# Editing a minibinder against a bacterial molybdenum cofactor biosynthesis protein

The binder covers a patch of a bacterial molybdenum cofactor biosynthesis protein where the exposed edge of a β-sheet runs beside a helix. The first strand of this 63-residue minibinder pairs with that edge, and its helix lies across the neighbouring surface.

Target sequence: MKNLHIEWKHYEKDGTTCERCGDTGQSLKQAVEKLRGELAGRNIGLTFTETILSEQDIPVSNSILFNGAPLETLIPGAKTSENHCRSCSELTGRETRCRTVEVGNALYEALPEALIRQAALQALGLQAALPVLDEPAEACCSSCA

Starting binder: QLEVTANYEGDSFIYYVFYRKDGTVLIIDDETGEEFIIPSSLWFDFILEHGRYQYRLRRLRRQ

Structure prediction before any mutation:
């Protein structure tokens, strides 16, 4: 049986996570619920792991792995970066930079559900959504039939 | 149906989630065998909160 294992790693201090991770967590909830239904129809098992990181691991906070592969390796044109994170700086008490994901010209401080779902399908070798957002000069709605 | 793991600095708390047709889920704590029946919309937050609670209990026992 083919399986999808999603691991979300993020920093928390005393049960409190930063705003970016909170938003990513909501996206993950929605993505996991959708994927569970879709993958059950294909006889693909789904497991989800939340891994809470300590302060020293903030540089890899808010990362998502799909069968061990980082999201940014599964999304064409994606790469990681970082920028100043006010919410994490308040948690740590010092200037803190948080991990970001860039896809083309889009910057994601929190990962949206669509991107998470795209990475999940890519990790399974299933056709991701159409490559509609990598061509900004000709964004055409594929559902306009 | 769905297996969810909460990891806190070397402690793992595993839960099985079974979706039911009445709009609830059955959650089984792998370690204790405890069962919870809750609305399906709440399972994600429930498991994360319960995992944190168990982690805190283990930390207190170690101190």
């Amino acid at each position: 049986m083919k399986n999808l294992h999603i691991e979300w790693k993020h920093y928390e201090k005393d049960g409190t996570t930063c705003e970016r991770c909170g938003d990513t967590g909501q996206s993950l909830k929605q993505a996991v619920e959708k994927l569970r239904g879709e993958l059950a129809g294909r006889n693909i098992g789904l497991t989800f792991t939340e891994t809470i990181l300590s302060e020293q691991d903030i540089p890899v906070s808010n990362s998502i792995l799909f069968n061990g592969a980082p999201l940014e390796t599964l999304i064409p044109g994606a790469k990681t970066s970082e920028n100043h994170c006010r919410s994490c700086s308040e948690l740590t008490g010092r200037e803190t930079r948080c991990r970001t994901v860039e896809v083309g010209n889009a910057l994601y401080e929190a990962l949206p559900e669509a991107l998470i779902r795209q990475a999940a399908l890519q990790a399974l070798g299933l056709q991701a959504a159409l490559p509609v957002l990598d061509e900004p000069a000709e964004a055409c709605c594929s559902s306009c039939a | 149906q769905l297996e969810v793991t909460a990891n806190y600095e070397g402690d793992s708390f595993i839960y099985y989630v079974f979706y039911r047709k009445d709009g609830t889920v059955l959650i089984i704590d792998d370690e204790t065998g405890e069962e919870f029946i809750i609305p399906s919309s709440l399972w994600f937050d429930f498991i994360l909160e319960h995992g944190r609670y168990q982690y805190r209990l283990r930390r207190l026992r170690r101190q």

All structures and binding effects described here are computed, not measured. Each round makes an edit to the incumbent, the best design so far.

## Round 1: Q1N

What happens when the binder's N-terminal Gln1 is shortened to asparagine?

Result: Predicted binding is about the same, and the incumbent stays. Gln1 only grazes the target's Arg36 and Leu46, and asparagine still grazes Arg36, so there seems little to lose.

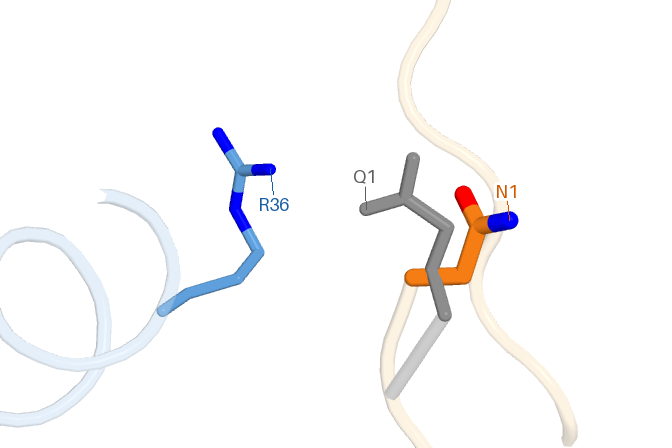
Q1N beside target Arg36, with the old side chain gray, the new one orange and the target's residues blue. Here and below, any dashes link polar atoms that lie close in one sampled model; the discussion ignores those that don't recur across predictions.

## Round 2: E9D

Does it matter if Glu9, on the binder's first strand, becomes aspartate?

Result: The variant is predicted to bind about as tightly, so Glu9 remains. Glutamate brushes the target's Ile52 and Ser54, while the shorter acid keeps the charge and brushes only Ile52.

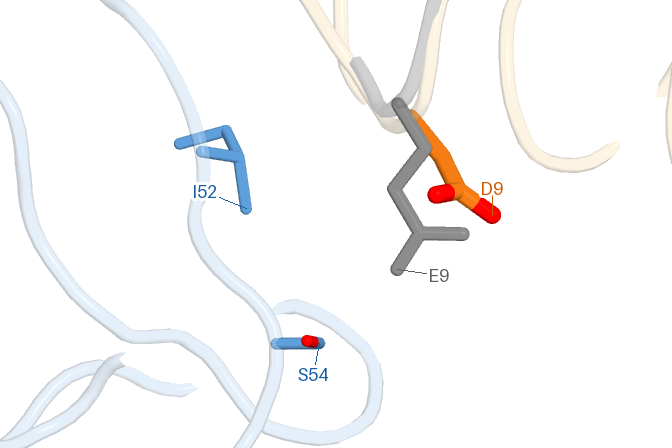
E9D with target Ile52 and Ser54.

## Round 3: W43R

How does arginine fare in place of Trp43 on the binder's helix?

Result: It is predicted to bind far more weakly and is set aside. Trp43 rests against Val32 and Glu33 of the target's helix, whereas the variant cannot be placed reliably. A flexible, charged chain probably cannot replace the broad nonpolar face of the indole ring.

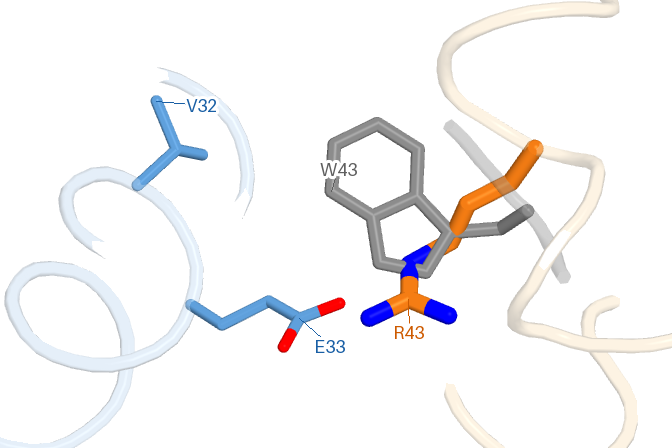
W43R laid onto the incumbent's pose, with target Val32 and Glu33.

## Round 4: E3L

What if Glu3, on the binder's first strand, becomes leucine?

Result: Predicted binding hardly changes, and Glu3 stays. Both residues lie against the target's Thr47 and form a backbone hydrogen bond with its Phe48. Neither interaction requires a charged side chain.

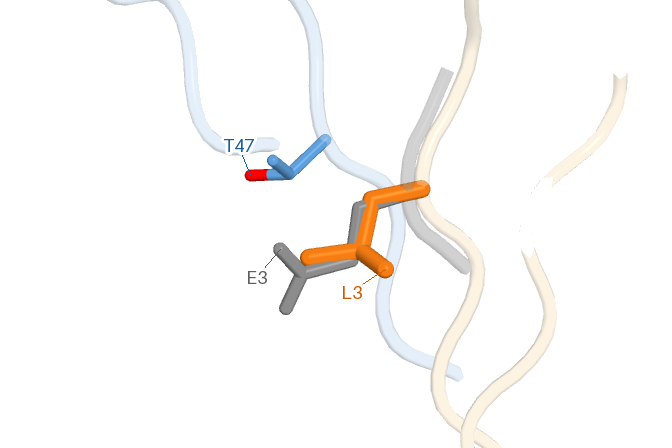
E3L beside target Thr47.

## Round 5: R52A

What follows from trimming Arg52, on the binder's helix, to alanine?

Result: The two designs are predicted to bind similarly, and Arg52 is retained. Alanine gives up salt bridges to the target's Glu12 and Glu50. Elsewhere, binder Glu9 gains a hydrogen bond to target Ser54, and binder Leu2 leaves target Val32. The bridges may be worth little, or the new bond may offset their loss.

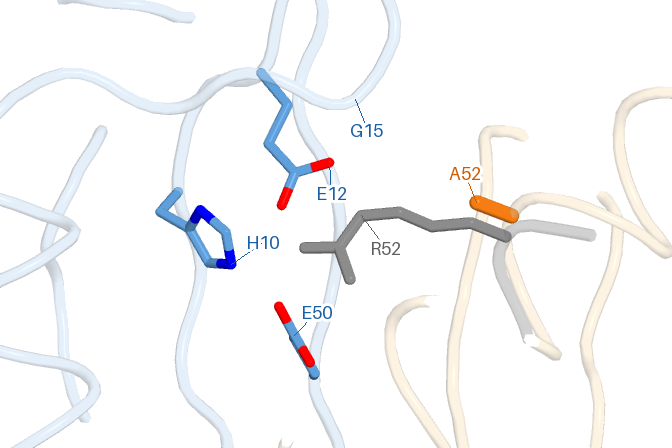
R52A with target His10, Glu12, Gly15 and Glu50.

## Round 6: V4L

How does leucine compare with Val4 on the binder's first strand?

Result: The variant is predicted to bind more weakly, so valine stays. Val4 makes only light contact with the target's Phe48, yet leucine leaves the binder without a dependable pose. Valine's compact shape and preference for strands may matter more than its direct contact.

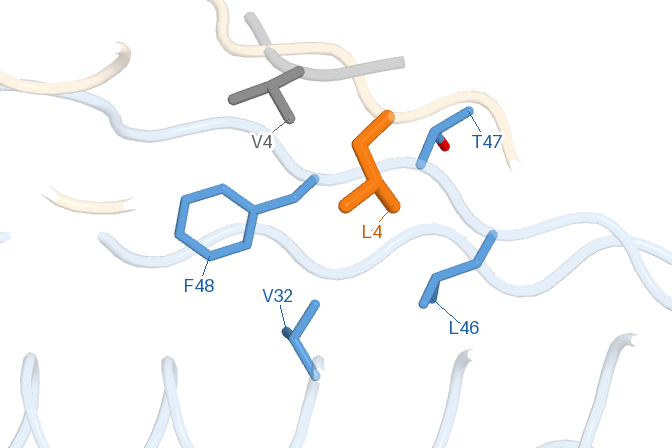
V4L with target Val32, Leu46, Thr47 and Phe48.

## Round 7: A6Y

What does tyrosine do in place of Ala6 on the same binder strand?

Result: This design is predicted to bind more tightly and becomes the incumbent. Alanine scarcely reaches the target's Glu50, while tyrosine settles against its Ile52. Covering that nonpolar side chain plausibly outweighs the packing lost between binder Leu48 and target Glu50.

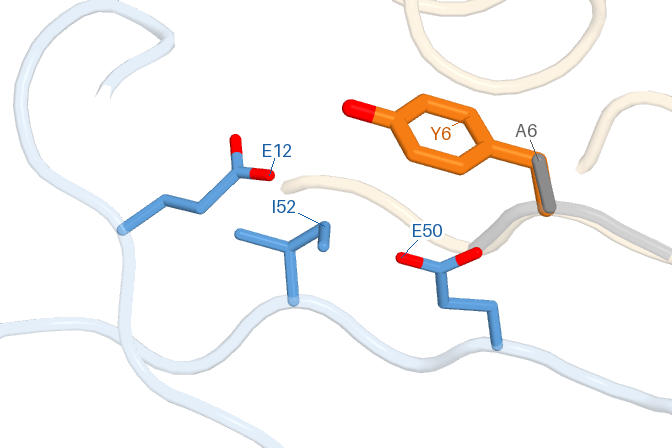
A6Y with target Glu12, Glu50 and Ile52.

## Round 8: T5H

What if the binder's neighbouring Thr5 becomes histidine?

Result: No clear change in binding is predicted, and Thr5 remains. Histidine preserves the backbone hydrogen bonds to the target's Phe48 and Glu50 and the packing against its Thr49. It also reaches target Thr47, to no evident benefit.

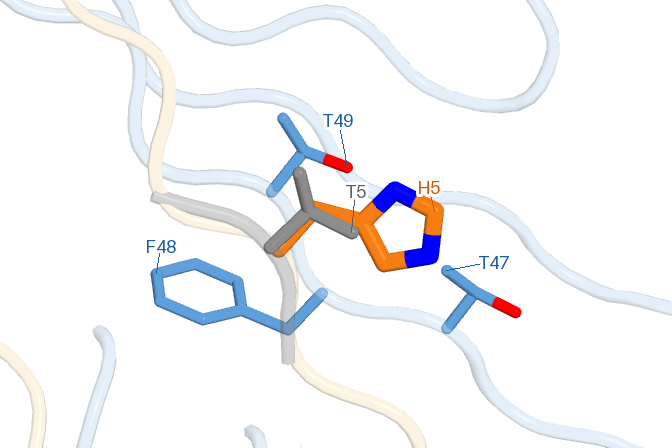
T5H with target Thr47, Phe48 and Thr49.

## Round 9: L2F

How does phenylalanine fare in place of Leu2, at the start of the binder's first strand?

Result: It is predicted to bind more weakly and is not kept. Leucine sits against the target's Val32 and Leu46, and the ring adds Thr47 and Phe48. Binder Val4 and Leu48 also gain packing, against target Phe48 and Glu50 respectively. These added contacts do not explain the decline.

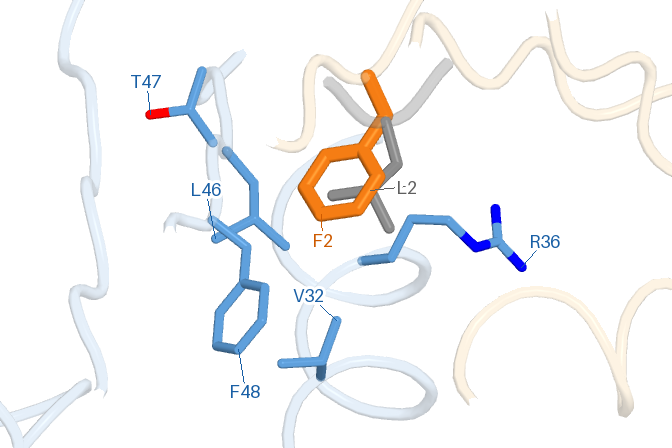
L2F with target Val32, Arg36, Leu46, Thr47 and Phe48.

## Round 10: T5K

What happens when the binder's Thr5 becomes lysine?

Result: With lysine, the design is predicted to bind more weakly, so threonine stays. The backbone bonds to target Phe48 and Glu50 and the packing against target Thr49 all persist, so the contacts offer no explanation.

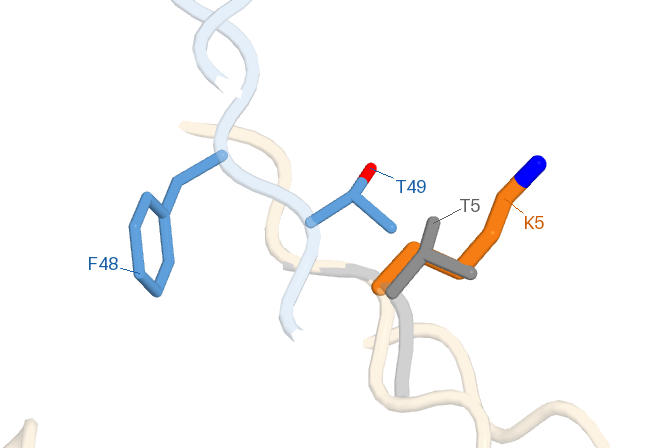
T5K with target Phe48 and Thr49.

## Round 11: L2Y

What does tyrosine do in place of the binder's Leu2?

Result: The variant is predicted to bind far more weakly, and Leu2 remains. Leucine's fit against target Val32 and Leu46 gives way to an uncertain pose. Taken with L2F, this suggests that aromatic rings suit the site poorly, and a hydroxyl may add a cost among nonpolar neighbours.

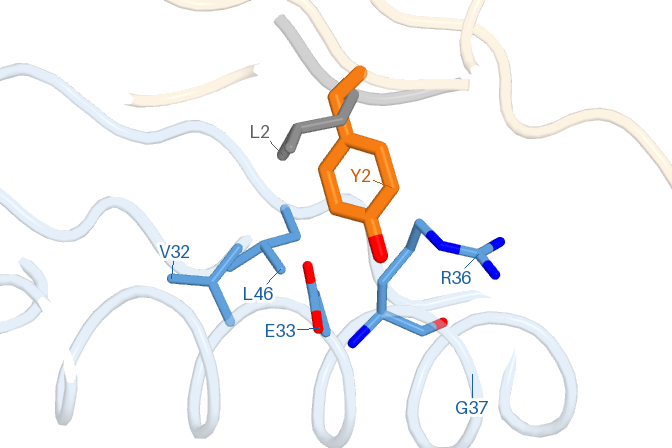
L2Y laid onto the incumbent's pose, with target Val32, Glu33, Arg36, Gly37 and Leu46.

## Round 12: F44M

How does methionine compare with Phe44 on the binder's helix?

Result: The edited design is predicted to bind more tightly, and F44M joins A6Y in the incumbent. Phenylalanine contacts the target's Trp8, Gly25, Lys29 and Phe48, whereas methionine contacts Leu28, Lys29 and Phe48. Binder Val4 and Trp43 now also pack against target Phe48, though Trp43 loses a hydrogen bond to target Glu33. A flexible nonpolar chain may let this cluster settle more closely than a rigid ring does.

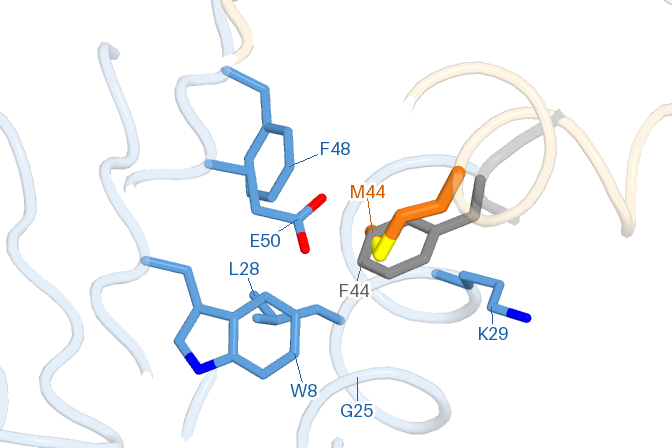
F44M with target Trp8, Gly25, Leu28, Lys29, Phe48 and Glu50.

## Round 13: L48R

What if Leu48, a turn further along the binder's helix, becomes arginine?

Result: This variant is predicted to bind far more tightly and takes over as incumbent. Leucine merely skims the target's Glu12 and Glu50, while arginine forms salt bridges with both. Matching this acidic patch with a long, positive side chain is the likely reason. Binder Glu3, Tyr6 and Trp43 also gain packing against target Thr47, Glu50 and Lys29 respectively, while binder Val4 eases off target Phe48.

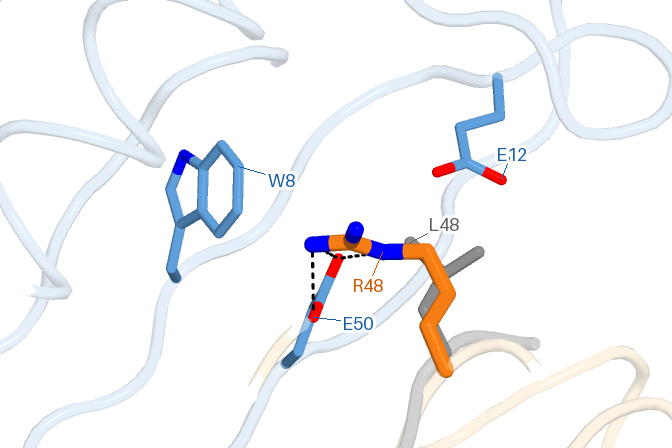
L48R with target Trp8, Glu12 and Glu50.

## Round 14: E3S

What follows from replacing the binder's Glu3 with serine?

Result: Predicted binding stays level, and the incumbent stands. Serine keeps the contact with target Thr47 and the backbone bond to target Phe48, and adds a backbone bond to target Leu46. Binder Leu2 gains packing against target Arg36, and binder Trp43 replaces Tyr19 in packing against target Glu33, with no apparent net effect.

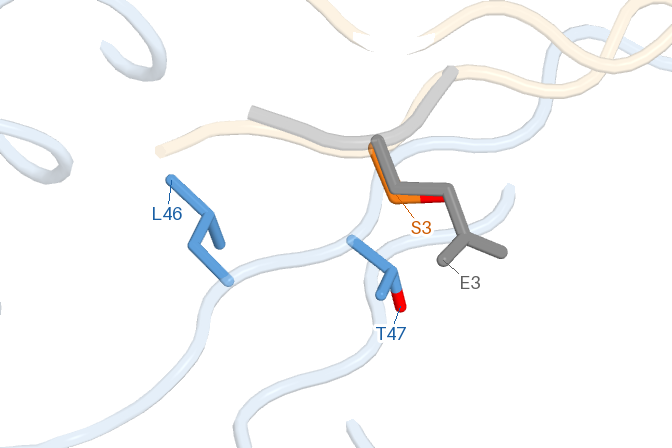
E3S with target Leu46 and Thr47.

## Round 15: S41E

Does it matter if Ser41, early in the binder's helix, becomes glutamate?

Result: The variant is predicted to bind about equally well, so Ser41 stays. A hydrogen bond from its backbone to the target's Lys29 dwindles to a glancing contact. Despite their opposite charges, glutamate and that lysine form no salt bridge.

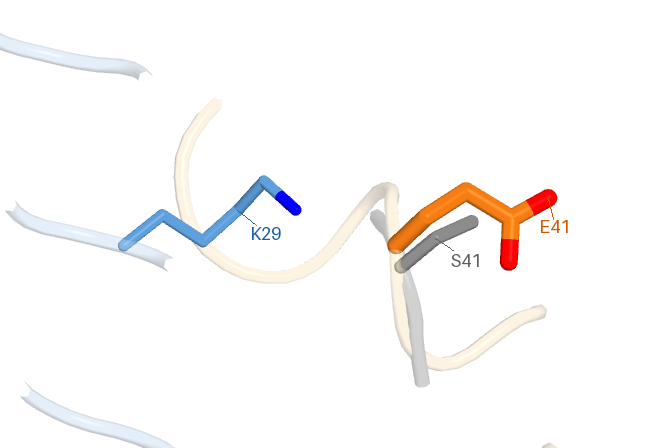
S41E beside target Lys29.

## Round 16: R52P

How does proline fare in place of the binder's Arg52?

Result: It is predicted to bind far more weakly and is dropped. Arg52 forms a salt bridge with target Glu12, while the variant has no trustworthy pose. Alanine is tolerated here in an earlier incumbent, so the likelier cause is distortion of the helix by proline, which lacks a backbone amide hydrogen.

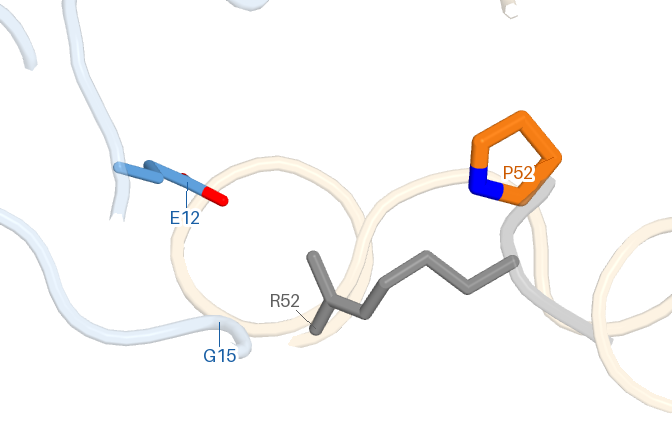
R52P laid onto the incumbent's pose, with target Glu12 and Gly15.

## Round 17: M44E

What happens when the binder's Met44 becomes glutamate?

Result: The design is predicted to bind far more weakly, and methionine stays. In the incumbent, Met44 nestles against the target's Gly25, Leu28, Lys29 and Phe48. Glutamate only brushes Gly25, Lys29 and Phe48, the pose shifts, and binder Trp43 loses its packing against target Lys29. Burying a charge in this largely nonpolar site is probably too costly.

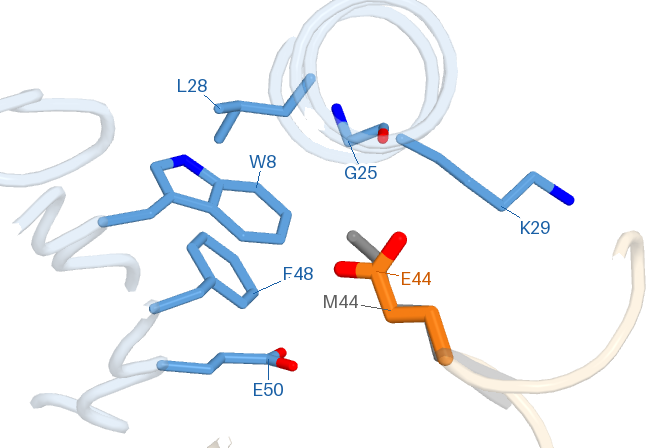
M44E with target Trp8, Gly25, Leu28, Lys29, Phe48 and Glu50.

## A6Y+F44M+L48R

The best design overall carries A6Y+F44M+L48R. It has a confidently modelled interface and is predicted to bind far more tightly than the start.

Final binder: QLEVTYNYEGDSFIYYVFYRKDGTVLIIDDETGEEFIIPSSLWMDFIREHGRYQYRLRRLRRQ

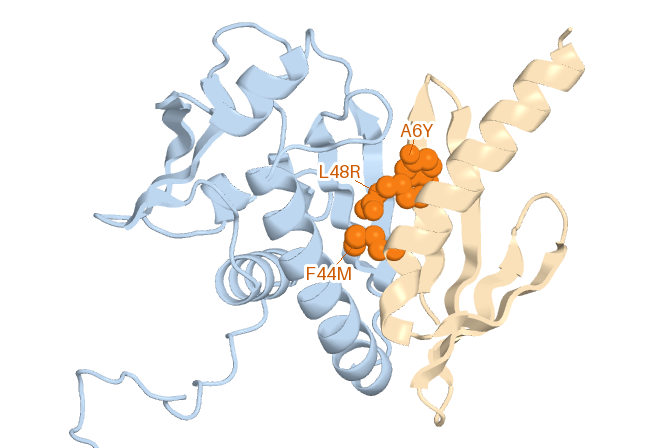
The whole final complex, with the target pale blue, the binder pale orange and the side chains that differ from the start as orange spheres.

## What this target wants from a binder

The predictions favor a strand whose backbone, at binder positions 3, 5 and 7, pairs with the target's Phe48, Glu50 and Ile52. Along that strand they favor leucine at position 2, compact valine at 4, threonine or histidine at 5, and tyrosine at 6 to cover target Ile52.

On the binder's helix, they favor tryptophan at 43 against target Val32, flexible and nonpolar methionine at 44 against target Leu28 and Phe48, and arginine at 48 to pair with target Glu12 and Glu50. Binder positions 1, 3, 9 and 41 tolerate the substitutions tried, and the charge at 52 appears dispensable, at least in the starting design.

The predictions argue against aromatic rings at binder position 2, leucine at 4, lysine at 5, arginine at 43, an acid at 44 and proline at 52 within the helix.